# Editing a minibinder against a DUF6894 protein

Our target was a DUF6894 domain-containing protein from Alphaproteobacteria.

Target sequence: MPRYYFDIDDIEKRPDDEGEELEGLNAARIHAVTLSGELLKNFPDRFWSVGQWNVSCRDETGLILFVLHFFAQEAPAMGIPRGQAHERP

Starting minibinder: PSKLERLQAFLDEQRPELSKIAPMTARALPGKGENSFIIAVLTEGGEEKSEEVKEKVKALVANFL

Predicted structure:
């Protein structure tokens, strides 16, 4: 079975020196999503403090096949009062 | 539509142009609250193109919100 390597990059790069034997590219995509979900579920405070991370999938030759990026985005505050009218005595 | 739904629709609208860089998909997920989102971007291809796609998505989302 082909071997795929899943490098995680959040605060620091964490190369995968062991890899996973998976049946093909579709299995590798599923593994990357599953791994990312587990990381988000198990370490939510880390994700939100860092603000982003990615998982890169490499093949046996070192070629990057795909990258899965996650980043946090905050919308602007929506509680800003409308009406700047201070005309009332 | 919800802000999450509007953001997803916006990302879907941008996908054809972004895909000229590399095949990609973007998903908006709920974050910690109503004004917080997680953006997931899957890019098929190498490190340089995936970084370019991610940076463009990040800029587009920041301007949209």
């Amino acid at each position: 079975m082909p071997r795929y390597y899943f490098d995680i990059d959040d605060i620091e790069k964490r190369p995968d020196d062991e890899g996973e034997e998976l049946e093909g590219l579709n299995a590798a995509r599923i593994h990357a999503v599953t791994l990312s979900g587990e990381l988000l579920k198990n370490f939510p405070d880390r994700f939100w403090s860092v603000g982003q991370w990615n998982v890169s999938c490499r093949d046996e030759t070192g070629l990057i096949l795909f990258v899965l990026h996650f980043f946090a985005q905050e919308a602007p505050a929506m509680g800003i009062p409308r009406g700047q009218a201070h005309e009332r005595p | 539509p919800s802000k999450l739904e509007r953001l997803q629709a916006f990302l879907d609208e941008q996908r054809p142009e972004l895909s000229k860089i590399a095949p990609m998909t973007a998903r908006a997920l709920p974050g910690k609250g109503e004004n917080s989102f997680i953006i997931a971007v899957l890019t098929e291809g190498g490190e340089e193109k995936s970084e370019e796609v991610k940076e463009k998505v990040k800029a587009l989302v920041a301007n949209f919100l």

Every structure here, and every gain, loss or tie, was computed rather than measured.

## 1. I38F+G46Y+K54G

We begin with I38F+G46Y+K54G, whose predicted binding was much weaker than the starting design's. The binder's I38, on its second strand, had rested against target F47 and W48. Its loop residue G46 had grazed target I64, and K54, on its second helix, had lain against target H69 and F71. The variant could not be placed reliably, but glycine removes a side chain and tends to loosen a helix, so K54G is one suspect.

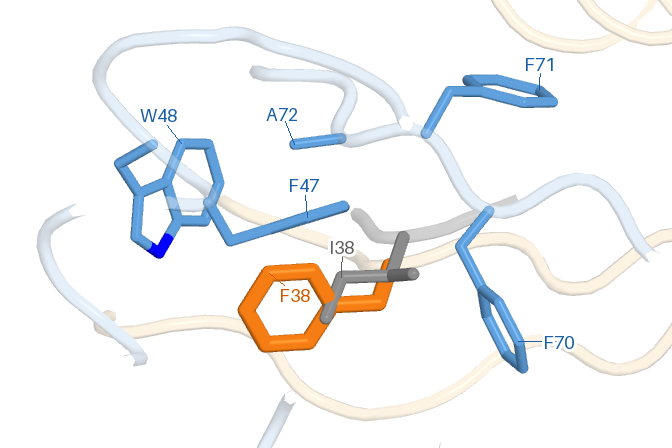
Binder edit I38F near target F47, W48 and F70, with the old side chain gray, the new one orange and target residues blue. Here and below, any dashes link polar atoms that lie close in one sampled model; a bond that most other predictions lack is treated as absent in the text.

## 2. K32R+N35Y+V41A

K32R+N35Y+V41A was far inferior to the start by the score. In the binder's loop, K32 had touched target W48, while N35 had met target A75 and M78 and hydrogen-bonded to the backbone of A75. Binder V41 had paired its backbone with target H69. With no trustworthy model of the variant we can only guess, though alanine favors strands less than valine does.

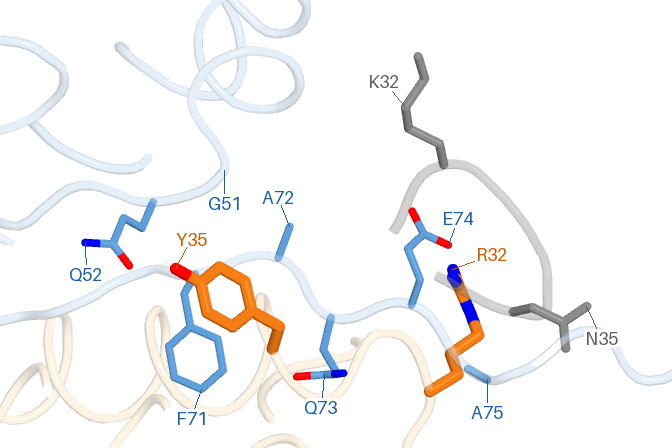
Binder edits N35Y and K32R, laid onto the earlier design's pose, near target Q52, Q73, E74 and A75.

## 3. G31M+V41T+E44L

With G31M+V41T+E44L, predicted binding weakened. The binder's new loop methionine reached target W48, but binder K32 and I38 lost touch with that ring. Binder T41 kept the backbone bond to target H69. Now look at the end of the binder's strand, where E44 had formed a salt bridge with target R29. Leucine has no charge to offer an arginine, which plausibly contributed to the loss.

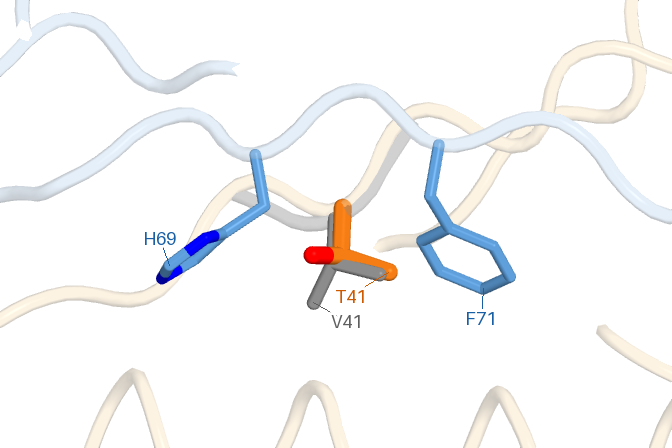
Binder edit V41T beside target H69 and F71.

## 4. S36V+F37L+L42E

The score put S36V+F37L+L42E below the start. Along the binder's strand, V36 gained contact with target W48, and L37 touched target A75 while keeping the backbone bond to target Q73. Binder L42 had lain against target F66 and L68. As glutamate it left them and took over the salt bridge to target R29 from binder E44. Hydrophobic packing thus seems to have been traded for an interaction the binder already had.

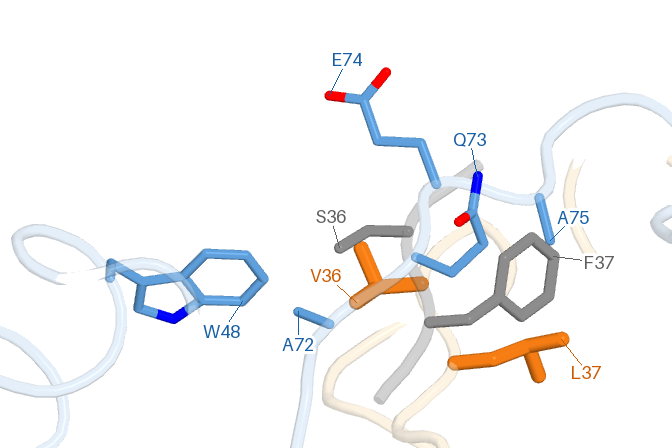
Binder edits F37L and S36V near target W48, Q73 and A75.

## 5. F37G+V61L+A62S

Predicted binding fell sharply for F37G+V61L+A62S. On the binder's second helix, L61 shifted from target Q73 to F71, and S62 lost alanine's faint touch on Q73. Binder G37 still made its backbone bond to Q73, so the contacts hardly explain so large a drop. Perhaps replacing an aromatic ring with flexible glycine destabilized the strand.

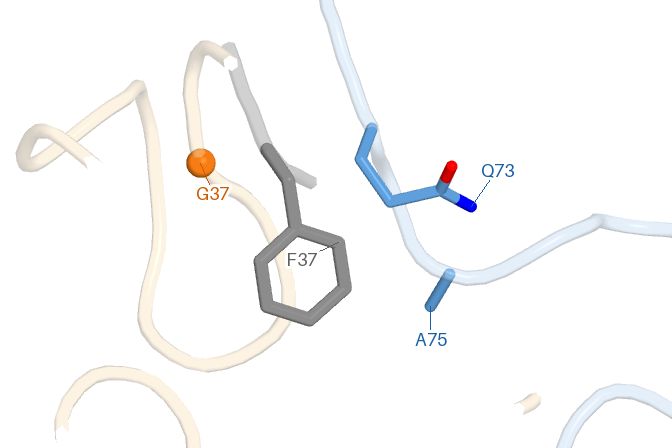
Binder edit F37G beside target Q73 and A75.

## 6. I38R+G45Y+K58R

I38R+G45Y+K58R also came out far inferior by the score, and its placement was uncertain. Arginine brought a charge to binder position 38, which had faced the aromatic target residues F47 and W48. Tyrosine may have strained the binder's loop, where G45 had bonded to the backbone of target L65. The edit at binder K58, a helix residue against target F71, was chemically the mildest.

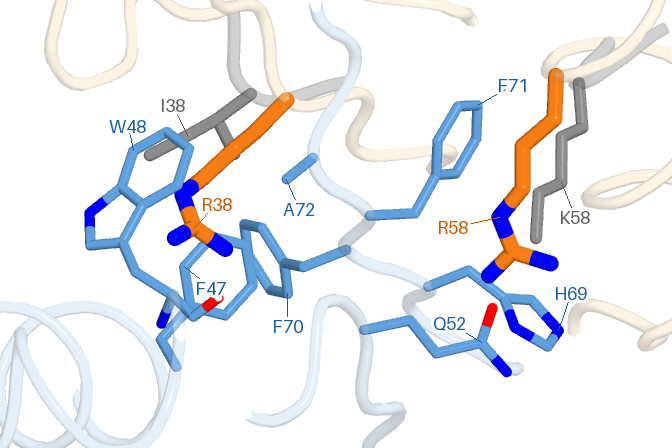
Binder edits I38R and K58R, laid onto the earlier design's pose, near target F47, W48, Q52 and F71.

## 7. F37M+V41F+E44D

For F37M+V41F+E44D, predicted binding was much weaker. All three edits lay on the binder's pairing strand, where F37 and V41 had bonded to the backbone of target Q73 and H69, and E44 had reached target R29. No dependable complex emerged. Phenylalanine may have crowded position 41, or the shorter aspartate may have fallen short of R29.

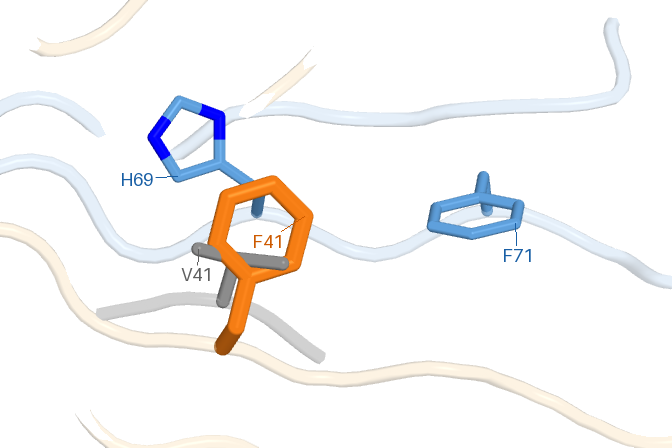
Binder edit V41F beside target H69 and F71.

## 8. A40Q+S50T+K54P

By the score, A40Q+S50T+K54P was far inferior, so the start remained the best design so far. Binder A40 had faced target F70 from the strand, while binder S50 and K54 had covered target V67, H69 and F71 from the helix. Again the binding geometry was unresolved. Proline lacks the backbone hydrogen a helix needs, making it a likely culprit, and polar glutamine may have suited F70 poorly.

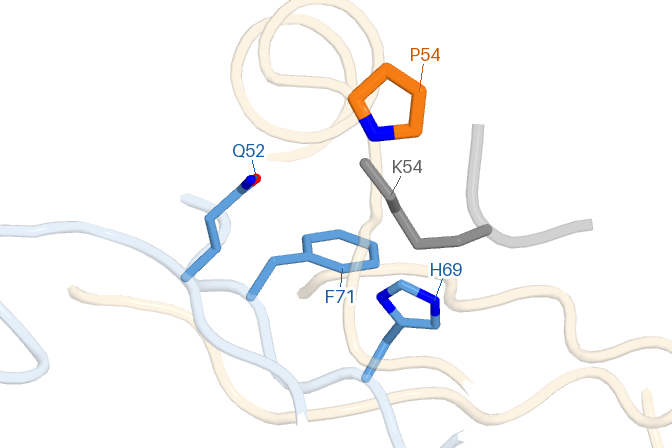
Binder edit K54P, laid onto the earlier design's pose, near target Q52, H69 and F71.

## 9. A40M+T43V+K54L

A40M+T43V+K54L gave stronger predicted binding and became the best design so far, with all three edits carried forward. Where the binder's A40 had touched target F70, methionine reached L68 as well. Binder V43 kept the backbone bond to target V67, and binder L54 covered target H69 and F71 as lysine had, but without the charge. Binder V41 also settled against H69, while binder L65 left target A75.

Notice that each edit put a hydrophobic side chain by the target's largely nonpolar strand. That is a reasonable explanation, although we cannot divide the credit among them.

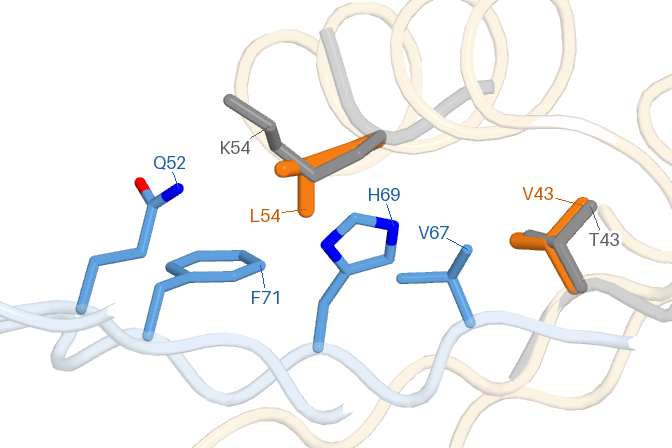
Binder edits K54L and T43V near target V67, H69 and F71.

## 10. S36A+V43I+L65E

Against this new reference, S36A+V43I+L65E was inferior by the score. On the binder's strand, A36 gained contact with target W48 and I43 kept the backbone bond to target V67, but V41 lost its packing on target H69. The binder's terminal L65 had leaned on target Q73, whereas glutamate found no lasting partner. Losing that nonpolar contact may have mattered.

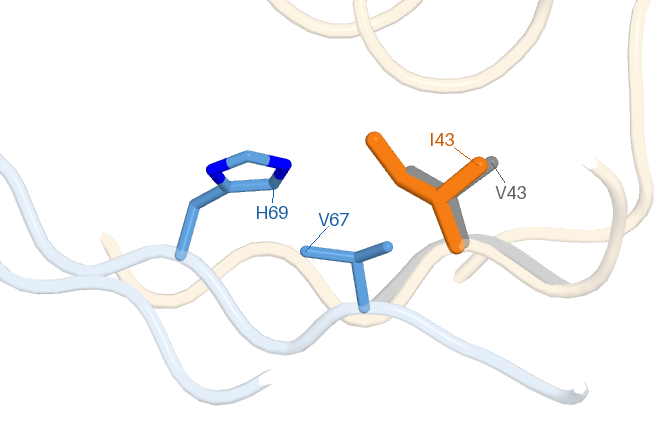
Binder edit V43I beside target V67 and H69.

## 11. S36R+L54V+K58R

S36R+L54V+K58R left predicted binding about unchanged and was not kept. Binder R36 reached target W48 and E74, though binder K32 lost W48. On the binder's helix, V54 still covered target H69 and F71, and R58 reproduced lysine's contact with F71 and its hydrogen bond to target Q52. Both helix edits preserved the existing chemistry, which fits a tie.

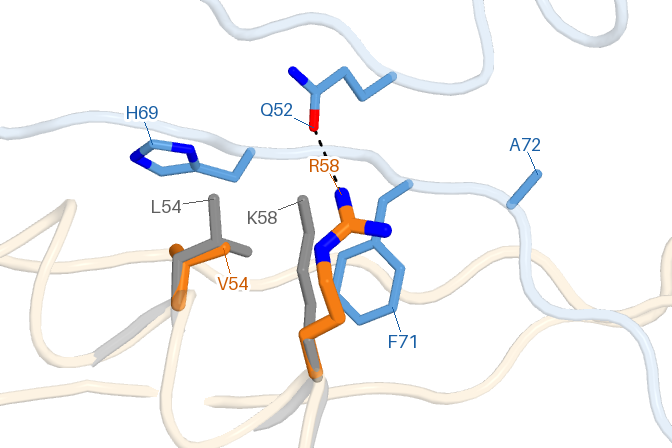
Binder edits K58R and L54V near target Q52, H69 and F71.

## 12. F37L+S50K+K58L

Much weaker predicted binding followed F37L+S50K+K58L, with no credible arrangement of the two chains. The binder's small S50 had sat against target V67 and hydrogen-bonded to target H69, where a long lysine might not fit. Leucine at binder position 58 could not supply the bond to target Q52. The strand also lost the ring of binder F37, beside target Q73, so we have several possible causes.

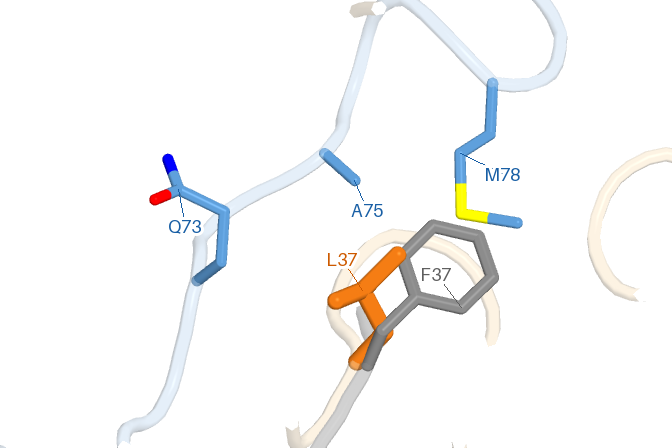
Binder edit F37L near target Q73, A75 and M78.

## 13. E47D+K58R+V61N

E47D+K58R+V61N, all on the binder's second helix, tied by the score and was set aside. Shortening E47 removed a salt bridge to target K13 and most of its contact with target I64. Binder R58 again held target Q52 and F71, while binder N61 stayed against target Q73, which binder I39 now touched too. The K13 bridge therefore looked dispensable, unless the other changes compensated.

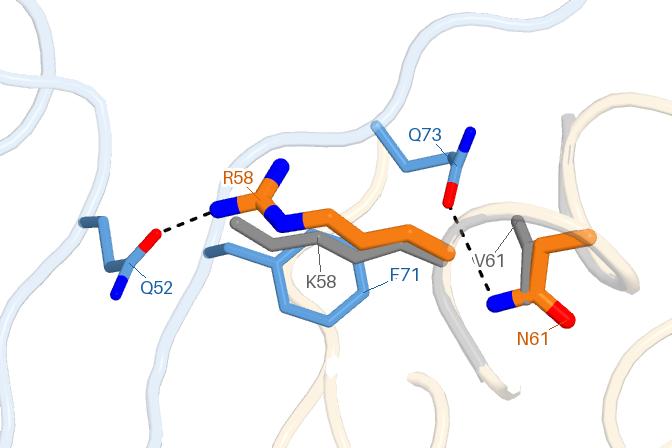
Binder edits K58R and V61N near target Q52, F71 and Q73.

## 14. F37M+E44Y+L65M

F37M+E44Y+L65M fell far below the best design so far by the score. Binder F37 and L65 had both met target Q73, and tyrosine removed the charge that binder E44 had offered target R29. The model was too uncertain to show new contacts, but the edits at 37 and 44 echoed earlier losses.

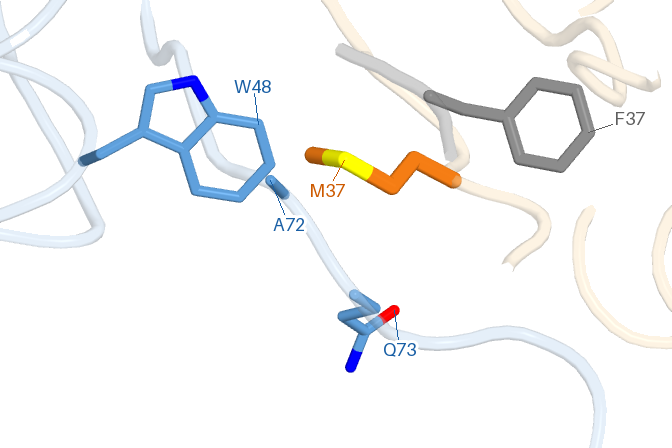
Binder edit F37M near target W48, A72 and Q73.

## 15. F37Y+I39V+V61K

Predicted binding was weaker with F37Y+I39V+V61K. On the binder's strand, Y37 and V39 kept their backbone bonds to target Q73 and F71, and V39 still rested on F71. On its helix, K61 touched Q73 as valine had. The partners were the same, so the contacts do not account for this result.

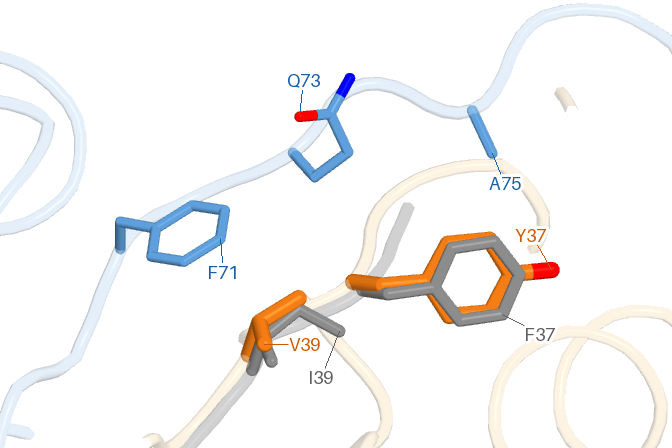
Binder edits F37Y and I39V near target F71, Q73 and A75.

## 16. L42I+L54Q+A62L

L42I+L54Q+A62L proved inferior by the score. The binder's L42 had spanned target R29, F66 and L68, but isoleucine, which branches closer to the backbone, kept only L68. Binder Q54 gained a hydrogen bond to target H69 and gave up target F71, while binder L62 still only brushed target Q73. It seems the new bond could not repay the lost packing.

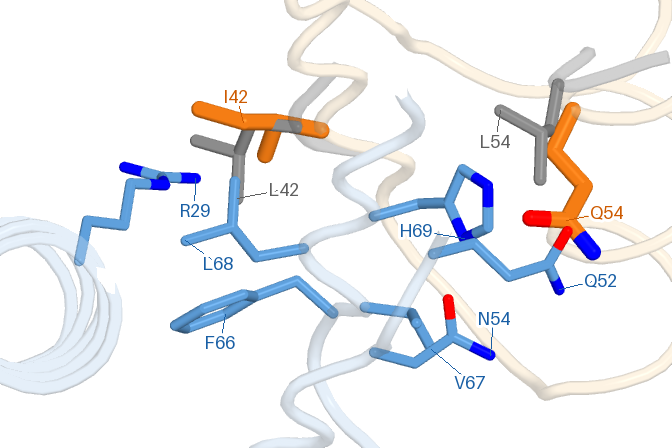
Binder edits L42I and L54Q near target R29, F66, L68 and H69.

## 17. S36A+E44R+K58Y

With S36A+E44R+K58Y, predicted binding dropped steeply. Here we can see a likely reason: binder R44 placed a positive charge beside target R29, turning attraction into repulsion. Binder Y58 also stayed on target F71 but lost the hydrogen bond to target Q52. Binder A36 again touched target W48, evidently without rescuing the design.

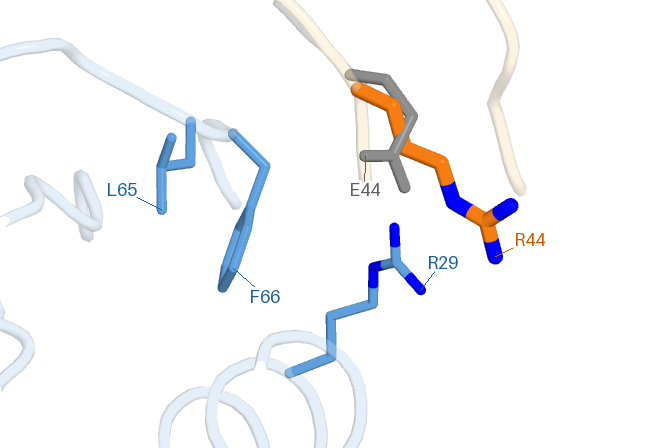
Binder edit E44R near target R29, L65 and F66.

## 18. E47R+L54M+N63A

The score was essentially level for E47R+L54M+N63A, and these helix edits were not adopted. Binder R47 exchanged the salt bridge to target K13 for a hydrogen bond to target S56, while still touching target I64. Binder M54 covered target H69 and F71 like leucine, and position 63 had no stable target partner either way. This charge reversal was apparently tolerated because arginine had somewhere else to go.

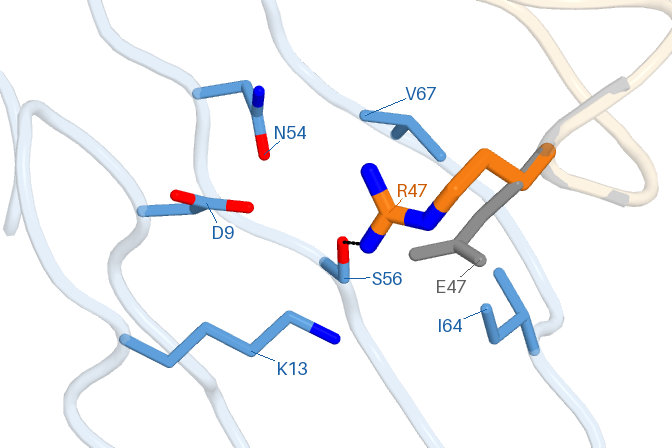
Binder edit E47R near target K13, S56 and I64.

## 19. I38W+E47R+V57A

I38W+E47R+V57A was superior by the score, and all three edits were kept. The binder's I38 had touched target F47, W48 and F70. Tryptophan retained those and extended to target L40, G51, W53, F71 and A72, as a broad ring might in a roomy aromatic pocket. Binder R47 left target K13 and I64 and hydrogen-bonded to target N54 and S56, while binder A57 largely withdrew from target F71.

Elsewhere, binder K32 gained a salt bridge to target D45, and binder L7 and N35 reached target M78 and P76, respectively. Tryptophan is the tempting explanation, especially since E47R had appeared in a tie, but it was never tested alone.

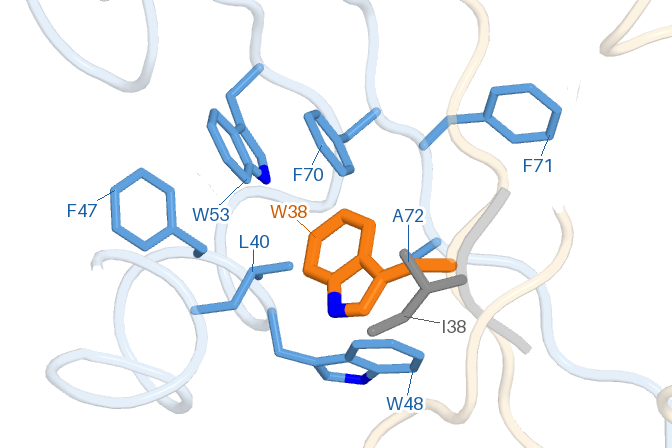
Binder edit I38W among target L40, F47, W48, W53 and F70.

## What this target wants

The best design overall was design 19, carrying I38W+A40M+T43V+E47R+K54L+V57A. Its interface was modelled with confidence, and its predicted binding was much stronger than the start's.

Final sequence: PSKLERLQAFLDEQRPELSKIAPMTARALPGKGENSFWIMVLVEGGREKSEEVLEKAKALVANFL

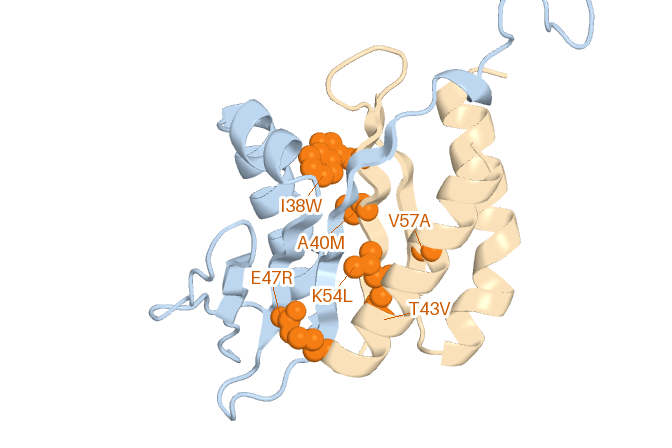
The final complex, with the target pale blue, the binder pale orange and side chains that differ from the start shown as orange spheres.

So what should we take away? The predictions favor a binder strand whose backbone, from positions 35 to 45, pairs with the target between A75 and L65. On that strand they favor tryptophan at 38 for the pocket around target F47, W48, W53 and F70, methionine at 40 for target L68 and F70, and leucine at 42 for target F66 and L68. Binder E44 supplies the negative charge for target R29. Every design that replaced binder F37, V41, L42 or E44 fared worse, though always with other edits present.

On the binder's second helix, the predictions favor a small polar residue at 50 by target H69, a hydrophobic one at 54 over target H69 and F71, and lysine or arginine at 58 to reach target Q52. Position 47 appears more permissive. They argue against glycine or proline at 54, a charge in the aromatic pocket, a positive residue facing target R29, and polar contacts bought at the expense of hydrophobic packing.